Mutational analysis of a nanobody designed against a halobacterial DUF424 protein

The target was a DUF424 domain-containing protein from Halobacteria, and the sequence used may represent only one domain of it.

Target sequence: MTDDEGTDAPADAKLLLTERETEEGLLVSVCDADVLGETFEDGELSLSVTEEFYGGDSASTEAVAASLARCDTANLVGEMAVEIAIDEGFVDEANVLDIDGTRHAQLLWM

The binder was a nanobody (VHH) of 121 residues, numbered here sequentially along the chain and not by an antibody scheme.

Starting design: QVQLVESGGGLVQAGGSLRLSCAASGFTFIYAFTYWYRQAPGKEREWVAAISSITGVPRYADSVKGRFTISRDNAKNTVYLQMNSLKPEDTAVYYCNVLRPEVSPEPEKYWGQGTQVTVSA

The site lay largely on the target's strands, which presented Leu27, Leu47, Thr73, Asn75 and the stretch from His104 to Leu108. A helix contributed Phe53, and loops supplied the acidic Glu23 and Glu24 as well as Met110. In the starting design, the binder's CDR1 and CDR2 met the target around Gln106 and Leu108, while CDR3 reached toward Arg20, Phe53 and the acidic loop.

All structures and binding effects described here were computed by a model, and none was an experimental measurement. Each round mutated the best design so far, called the current lead, and was compared with it.

Round 1. Predicted affinity was lower after mutation of phenylalanine 29 to leucine, isoleucine 51 to valine and proline 105 to glycine. The binder's Phe29 (CDR1) had made no consistent contact with the target, Ile51 (CDR2) had only grazed target Leu108, and Pro105 (CDR3) had rested against target Arg20 and Phe53. The variant could not be placed with confidence, so its contacts were unknown. Glycine may have loosened CDR3, but the three effects could not be separated. The starting design remained the lead.

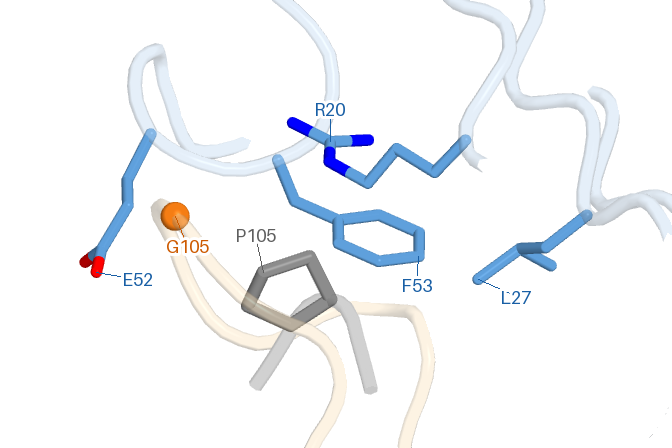
Proline 105 to glycine, overlaid on the earlier design's pose near target Arg20, Leu27, Glu52 and Phe53; close-ups show the old side chain in gray, the new one in orange and target residues in blue. Each close-up shows one of several predicted models, with close polar atoms joined by dashes; only those that persist from model to model count as bonds in the text.

Round 2. Mutating lysine 109 to valine made the binder stick to the target much more tightly in the model. This CDR3 lysine had formed a salt bridge with target Glu23, whereas valine simply packed against that residue. The binder's Leu99 shifted from target Leu27 to Thr22 and Glu24, and its Tyr35 gained contact with target Leu108, although contacts with target Leu47 and Leu107 lapsed. Exposed salt bridges often contribute little because water competes for both charges, and the compact valine may have let CDR3 settle better against the acidic loop. The variant became the current lead.

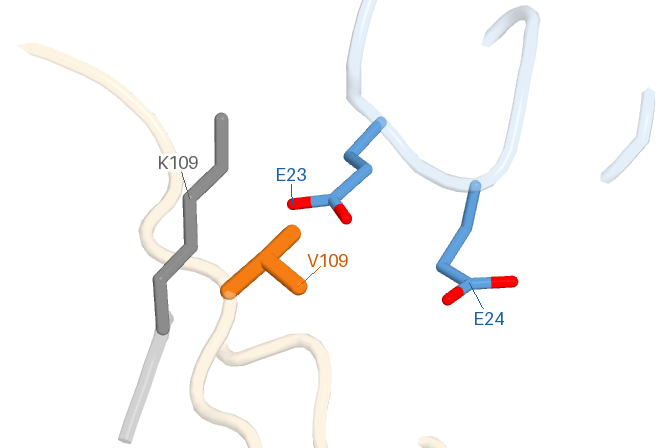
Lysine 109 to valine, with target Glu23 and Glu24.

Round 3. Mutating phenylalanine 33 to alanine, serine 52 to glycine and arginine 59 to threonine left a much weaker predicted binder. Phe33 (CDR1) had lain against target Thr73, Gln106 and Leu108, and Ser52 (CDR2) against Gln106. The binder's Arg59 (CDR2) had packed against target Leu108 and hydrogen-bonded to its backbone. No reliable complex was obtained for the variant. Shortening all three side chains probably removed much of the surface that met this strand, though no single mutation could be blamed. The variant was discarded.

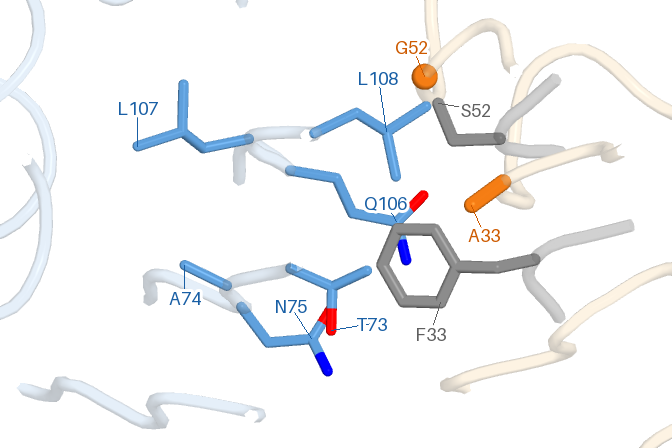
Phenylalanine 33 to alanine and serine 52 to glycine, with target Thr73 to Asn75 and Gln106 to Leu108.

Round 4. The binder bearing asparagine 97 to tyrosine was predicted to stick less well than the current lead. At this CDR3 position, asparagine had scarcely reached target Glu24, while tyrosine both packed against it and formed a hydrogen bond. However, the binder's Leu99 lost its contacts with target Thr22 and Glu24, and its Glu102 lost a hydrogen bond to target Asn75. The large ring appeared to gain its own contacts by displacing those of a neighbor. Asn97 was retained.

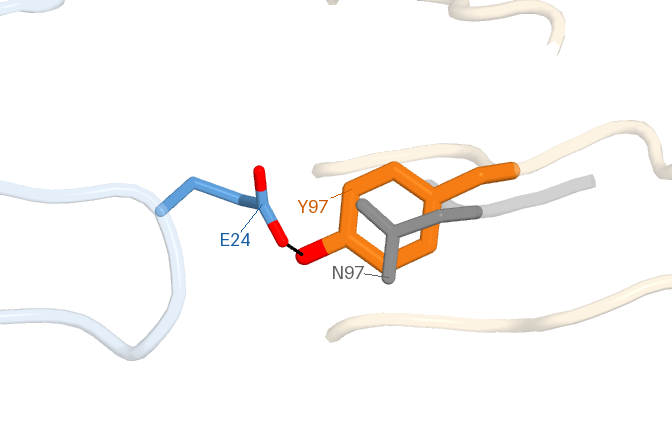
Asparagine 97 to tyrosine, with target Glu24.

Round 5. In the serine 52 to threonine variant, the modelled hold on the target was much stronger. Serine had touched target Gln106, and threonine extended this CDR2 contact to Leu108. The added methyl group plausibly filled space beside the leucine while preserving a small polar side chain. The binder's Tyr31 also gained contact with target Leu47 and Phe53, and its hydrogen bond moved from the backbone of target Ser46 to that of Ser48. Hydrogen bonds from the binder's Glu102 to target Tyr54 and Asn75 were lost. Thr52 was carried forward.

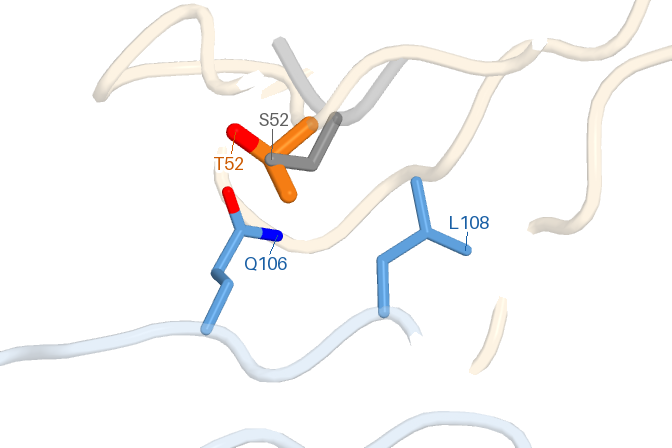
Serine 52 to threonine, with target Gln106 and Leu108.

Round 6. Computed affinity following mutation of serine 104 to glycine was much lower. Both residues made only marginal contact from CDR3 with target Glu52, so local contacts did not explain the result. Farther away, the binder's Tyr31 lost its packing against target Phe53, Tyr54 and Asn75, despite new hydrogen bonds from Tyr31 to the target Ser46 backbone and from the binder's Pro105 backbone to target Arg20. A more flexible loop may have altered how the whole binder sat. The lead was unchanged.

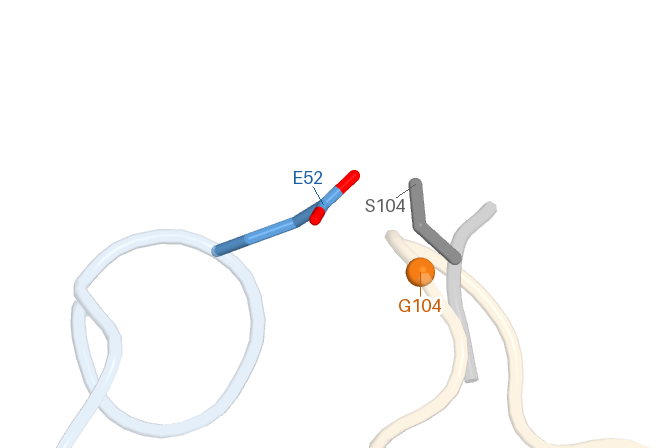
Serine 104 to glycine, with target Glu52.

Round 7. Put simply, mutating phenylalanine 33 to leucine was predicted to make the binder stick much less tightly. The CDR1 ring had spanned target Thr73, Asn75, Gln106 and Leu108, of which leucine reached only Thr73. Backbone hydrogen bonds from the binder's Tyr31 and Ala32 to target Asn75 and Gln106 also disappeared, and minor gains at target Glu52 and Tyr54 did not compensate. Hydrophobicity alone therefore seemed insufficient, and a broad, flat ring was probably needed to bridge these strands. Phe33 was kept.

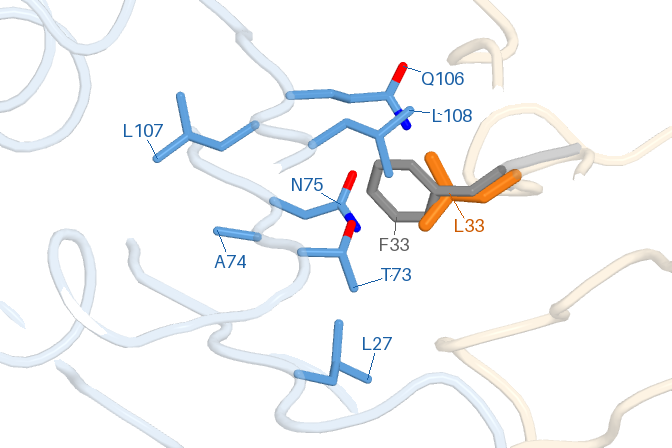
Phenylalanine 33 to leucine, with target Leu27, Thr73 to Asn75 and Gln106 to Leu108.

Round 8. Mutating tyrosine 31 to isoleucine left the binder weaker, according to the model. The CDR1 tyrosine had contacted target Leu47, Phe53, Tyr54, Asn75 and His104 and hydrogen-bonded to the Ser48 backbone. Isoleucine preserved the main-chain hydrogen bonds to target Asn75 and Gln106, but packed only against Phe53 and Asn75. A backbone hydrogen bond from the binder's Ile54 to target Gln106 was also lost. The shorter, branched side chain apparently underfilled this largely hydrophobic recess, and it was not adopted.

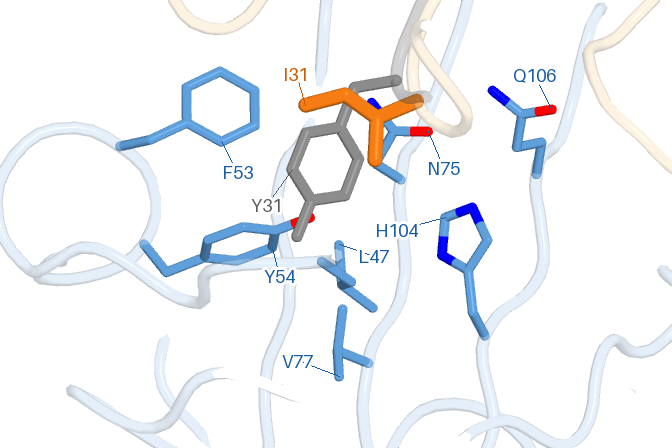
Tyrosine 31 to isoleucine, with target Leu47, Phe53, Tyr54, Asn75, His104 and Gln106.

Round 9. The binder bearing alanine 50 to leucine was expected to stick far less well than the current lead. The methyl group of Ala50 (CDR2) had sat directly against target Leu108, and with leucine the model found no convincing binding arrangement. Because the binder's Phe33, Thr52 and Arg59 already surrounded the same target residue, crowding was a likely but unconfirmed cause. Ala50 stayed in place.

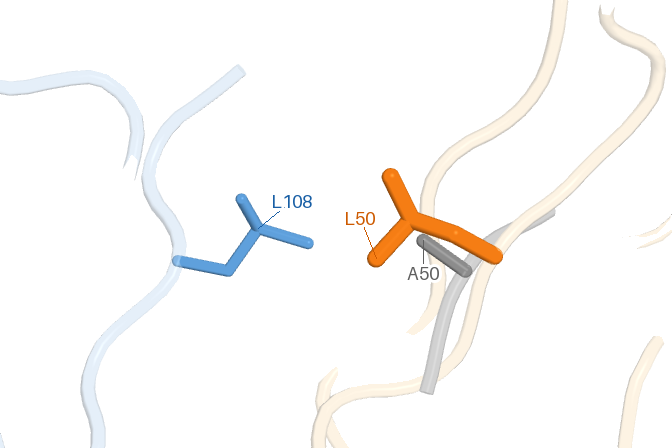
Alanine 50 to leucine, with target Leu108.

Round 10. In the valine 57 to isoleucine variant, the predicted hold on the target was essentially unchanged. Either side chain rested against target Asn95 from CDR2. The binder's Thr55 gained a hydrogen bond to target Gln106, while Tyr31 and Phe33 lost contacts with that residue and framework Trp111 lost its packing against target Glu23. The extra carbon found no new partner, which suggested a tolerant position at the edge of the site. The lead kept Val57.

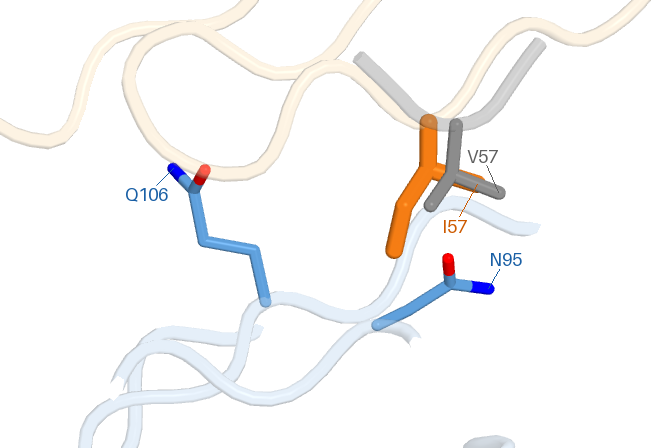
Valine 57 to isoleucine, with target Asn95 and Gln106.

Round 11. Predicted affinity following mutation of isoleucine 54 to alanine was about the same. Alanine gave up the packing of this CDR2 side chain against target Leu97 but maintained the backbone hydrogen bond to Gln106. The binder's Thr55 added a backbone hydrogen bond to that glutamine, and its Trp111 lost contact with target Glu23. The main chain thus seemed to matter more here than the side chain. With no clear gain, Ile54 was retained.

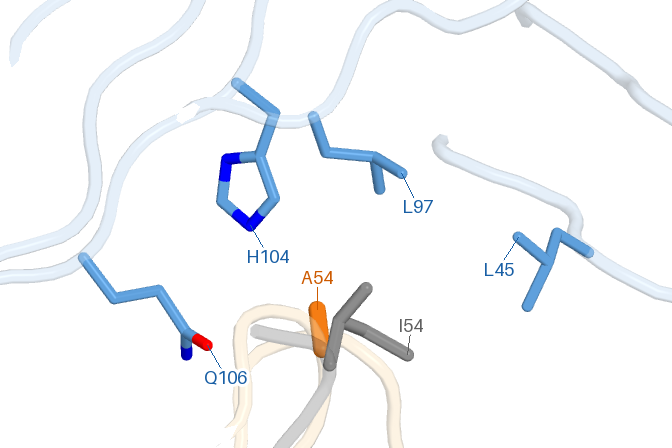
Isoleucine 54 to alanine, with target Leu45, Leu97, His104 and Gln106.

Round 12. Mutating leucine 99 to glycine made the binder stick much less tightly in the prediction. The CDR3 leucine had packed against target Thr22 and Glu24, and the glycine variant yielded no trustworthy pose. Removing the side chain probably both emptied the space beside the acidic loop and made CDR3 more flexible. This agreed with round 4, in which loss of the same contacts accompanied weaker predicted binding. The mutation was dropped.

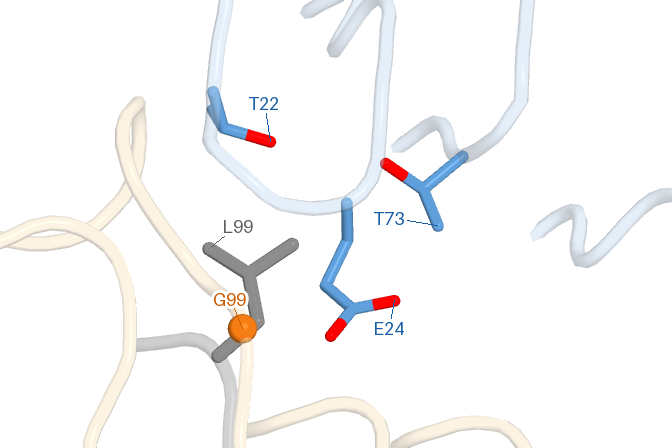
Leucine 99 to glycine, overlaid on the earlier design's pose near target Thr22, Glu24 and Thr73.

Round 13. Mutating tyrosine 31 to asparagine left a weaker binder in the model. Asparagine hydrogen-bonded to target His104 and kept the backbone bond to Asn75, but reproduced none of the ring's packing. Backbone bonds from binder positions 31 and 32 to target Gln106 were lost, while the binder's Glu102 gained contact with target Tyr54. Together with round 8, this suggested that neither a small polar group nor an aliphatic one could replace an aromatic ring here. The lead was unchanged.

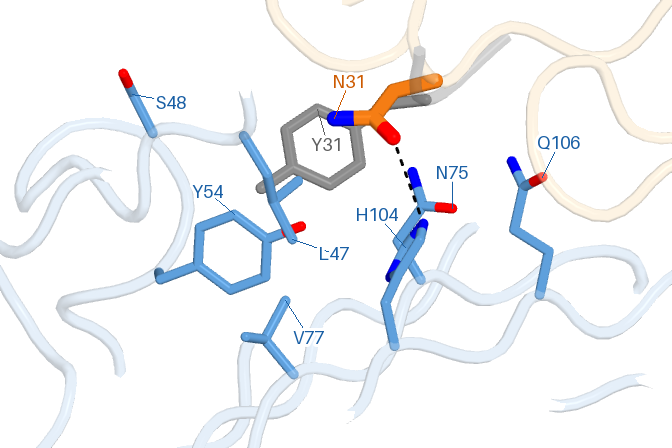
Tyrosine 31 to asparagine, with target Leu47, Ser48, Tyr54, Asn75, His104 and Gln106.

Round 14. The binder bearing proline 107 to isoleucine was predicted to stick far less well than the current lead. The CDR3 proline had fitted against target Arg20, Thr22 and Leu27. Isoleucine still met Arg20 and Thr22 but no longer Leu27, and the binder's Tyr31 lost its backbone hydrogen bond to target Gln106. Proline restricts the main chain, so its removal may have cost the loop its shape as well as a hydrophobic contact. Pro107 was preserved.

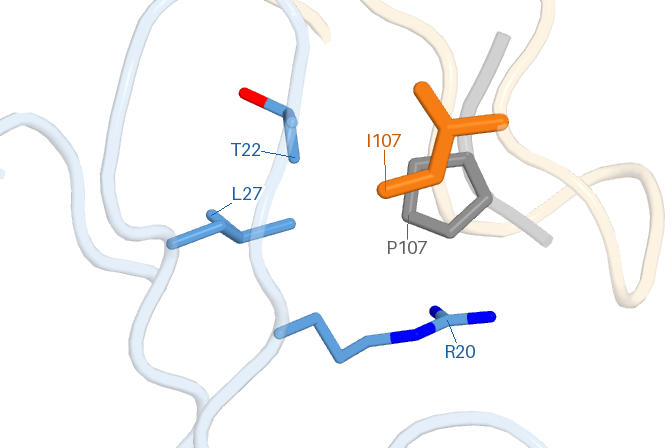
Proline 107 to isoleucine, with target Arg20, Thr22 and Leu27.

Round 15. In the glutamate 102 to arginine variant, the computed hold on the target was much weaker. Glu102 (CDR3) had packed against target Phe53, and the arginine variant could not be docked reliably. Although the target was rich in acidic residues, a positive charge here did not help. The longer side chain or the reversed charge may have disturbed CDR3, but the contacts did not establish a cause. Glu102 was kept.

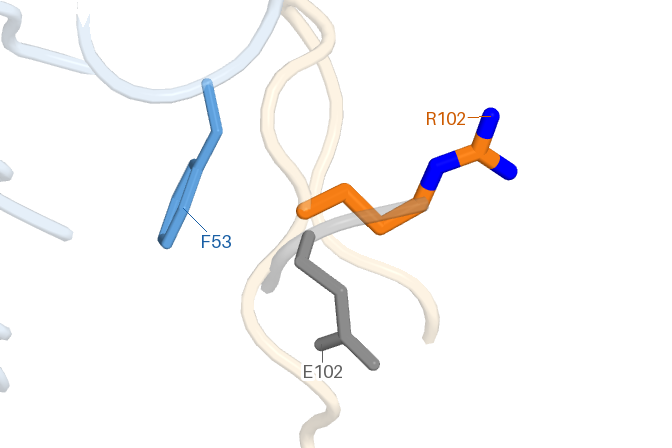
Glutamate 102 to arginine, overlaid on the earlier design's pose near target Phe53.

Round 16. Predicted affinity was higher following mutation of isoleucine 30 to threonine, tyrosine 31 to phenylalanine and serine 53 to glycine. In CDR1, Ile30 had brushed target Leu45, Ser46, His104 and Gln106, and threonine brushed only Leu45. Phe31 packed against target Leu45, Leu47 and His104 and kept the backbone bond to Gln106, giving up the tyrosine's contacts with Ser48, Phe53, Tyr54 and Asn75. In CDR2, Gly53 lost the serine's side-chain hydrogen bond to target Gln106 but kept the backbone one. The binder's Glu102 regained hydrogen bonds to target Tyr54 and Asn75, while Ala32 lost its bond to Gln106. A ring without a hydroxyl may have suited the leucines, but no mutation could be credited individually. All three entered the current lead.

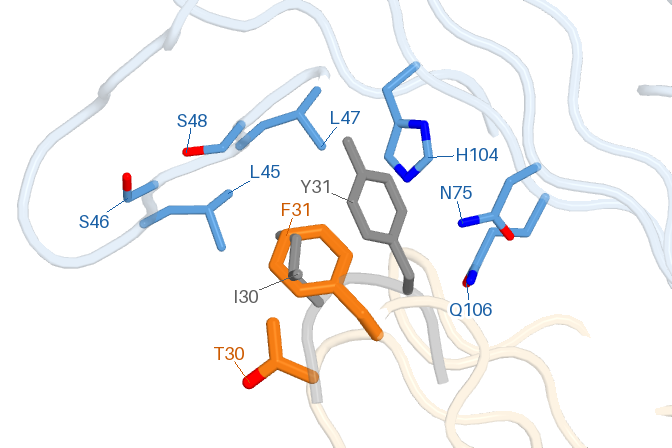
Tyrosine 31 to phenylalanine and isoleucine 30 to threonine, with target Leu45 to Ser48, Asn75, His104 and Gln106.

Round 17. Mutating isoleucine 54 to leucine, arginine 59 to glutamine and asparagine 97 to aspartate made the binder stick less tightly in the model. Leu54 kept contact with target Leu97 and added Leu45. Gln59 preserved the arginine's packing and hydrogen bond at target Leu108 but lost contact with Trp109. The binder's Asp97 placed a negative charge close to target Glu24, which the neutral asparagine had only grazed. Repulsion was a plausible cause, although it was not tested separately. None of the mutations was kept.

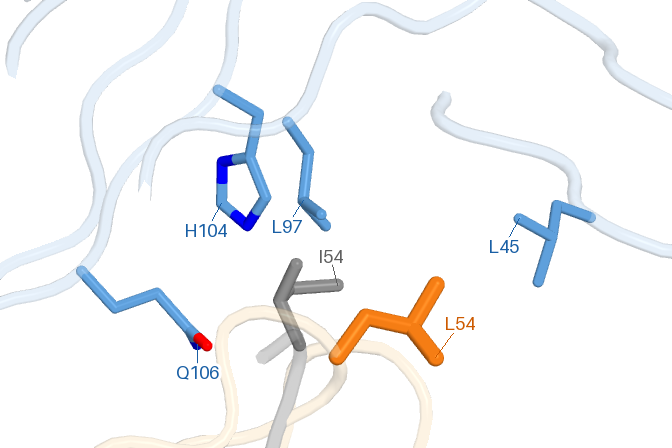
Isoleucine 54 to leucine, with target Leu45, Leu97, His104 and Gln106.

Round 18. Mutating proline 101 to isoleucine left a stronger predicted binder. The CDR3 proline had touched target Leu27 and Phe53, and isoleucine kept both while also reaching Asn75. The backbone of the binder's Pro105 gained a hydrogen bond to target Arg20, whereas its Glu102 lost contact with target Phe53, Tyr54 and Asn75. Fuller packing of this hydrophobic patch apparently outweighed those losses. In contrast to round 14, exchanging proline for isoleucine extended the contact surface. The variant became the current lead.

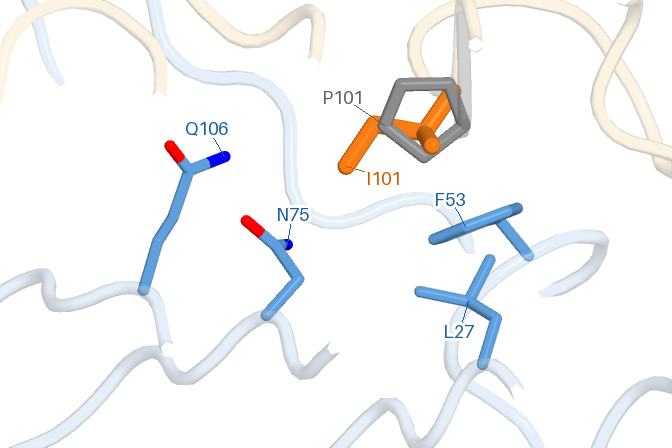
Proline 101 to isoleucine, with target Leu27, Phe53, Asn75 and Gln106.

Round 19. The binder bearing proline 105 to methionine was expected to stick less well than the current lead. The proline's backbone had hydrogen-bonded to target Arg20, while methionine lost that bond and lay against target Glu52 instead. Proline probably helped to hold the CDR3 turn, which was consistent with the poorer result of the glycine-containing variant in round 1. The mutation was not adopted.

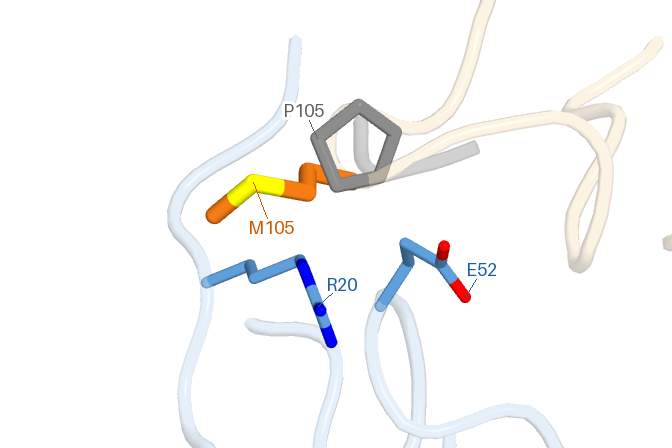
Proline 105 to methionine, with target Arg20 and Glu52.

The best design overall came from round 18. It differed from the start by isoleucine 30 to threonine, tyrosine 31 to phenylalanine, serine 52 to threonine, serine 53 to glycine, proline 101 to isoleucine and lysine 109 to valine. Its interface was modelled with confidence, and its predicted binding was far stronger than that of the starting design.

Final design: QVQLVESGGGLVQAGGSLRLSCAASGFTFTFAFTYWYRQAPGKEREWVAAITGITGVPRYADSVKGRFTISRDNAKNTVYLQMNSLKPEDTAVYYCNVLRIEVSPEPEVYWGQGTQVTVSA

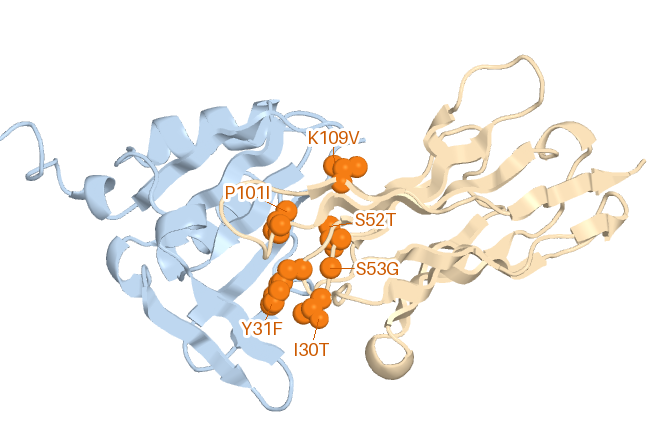
The whole final complex, with the target in pale blue, the binder in pale orange and the side chains that differ from the start as orange spheres.

Overall, the predictions favored close packing around the target strand bearing Gln106 and Leu108. This called for an aromatic residue at binder position 31, against target Leu47 and His104, and phenylalanine at 33, across target Thr73, Gln106 and Leu108. They also favored a small alanine at 50 and threonine at 52 beside target Leu108. Backbone hydrogen bonds from binder positions 31 and 53 to target Gln106, and a bond from Arg59 to the target Leu108 backbone, completed this region. Binder positions 54 and 57 tolerated the single mutations tried.

In CDR3, the predictions favored nonpolar side chains: leucine at 99 against target Thr22 and Glu24, isoleucine at 101 against target Leu27, Phe53 and Asn75, and valine at 109 beside target Glu23. Prolines were preferred at 105 and 107, near target Arg20. The predictions disfavored nonaromatic replacements at 31 and 33, added bulk at 50 or 97, glycine at 99 or 104, arginine at 102 and, less certainly, a negative charge near target Glu24. A new hydrogen bond was of little predicted benefit when it came at the expense of established packing.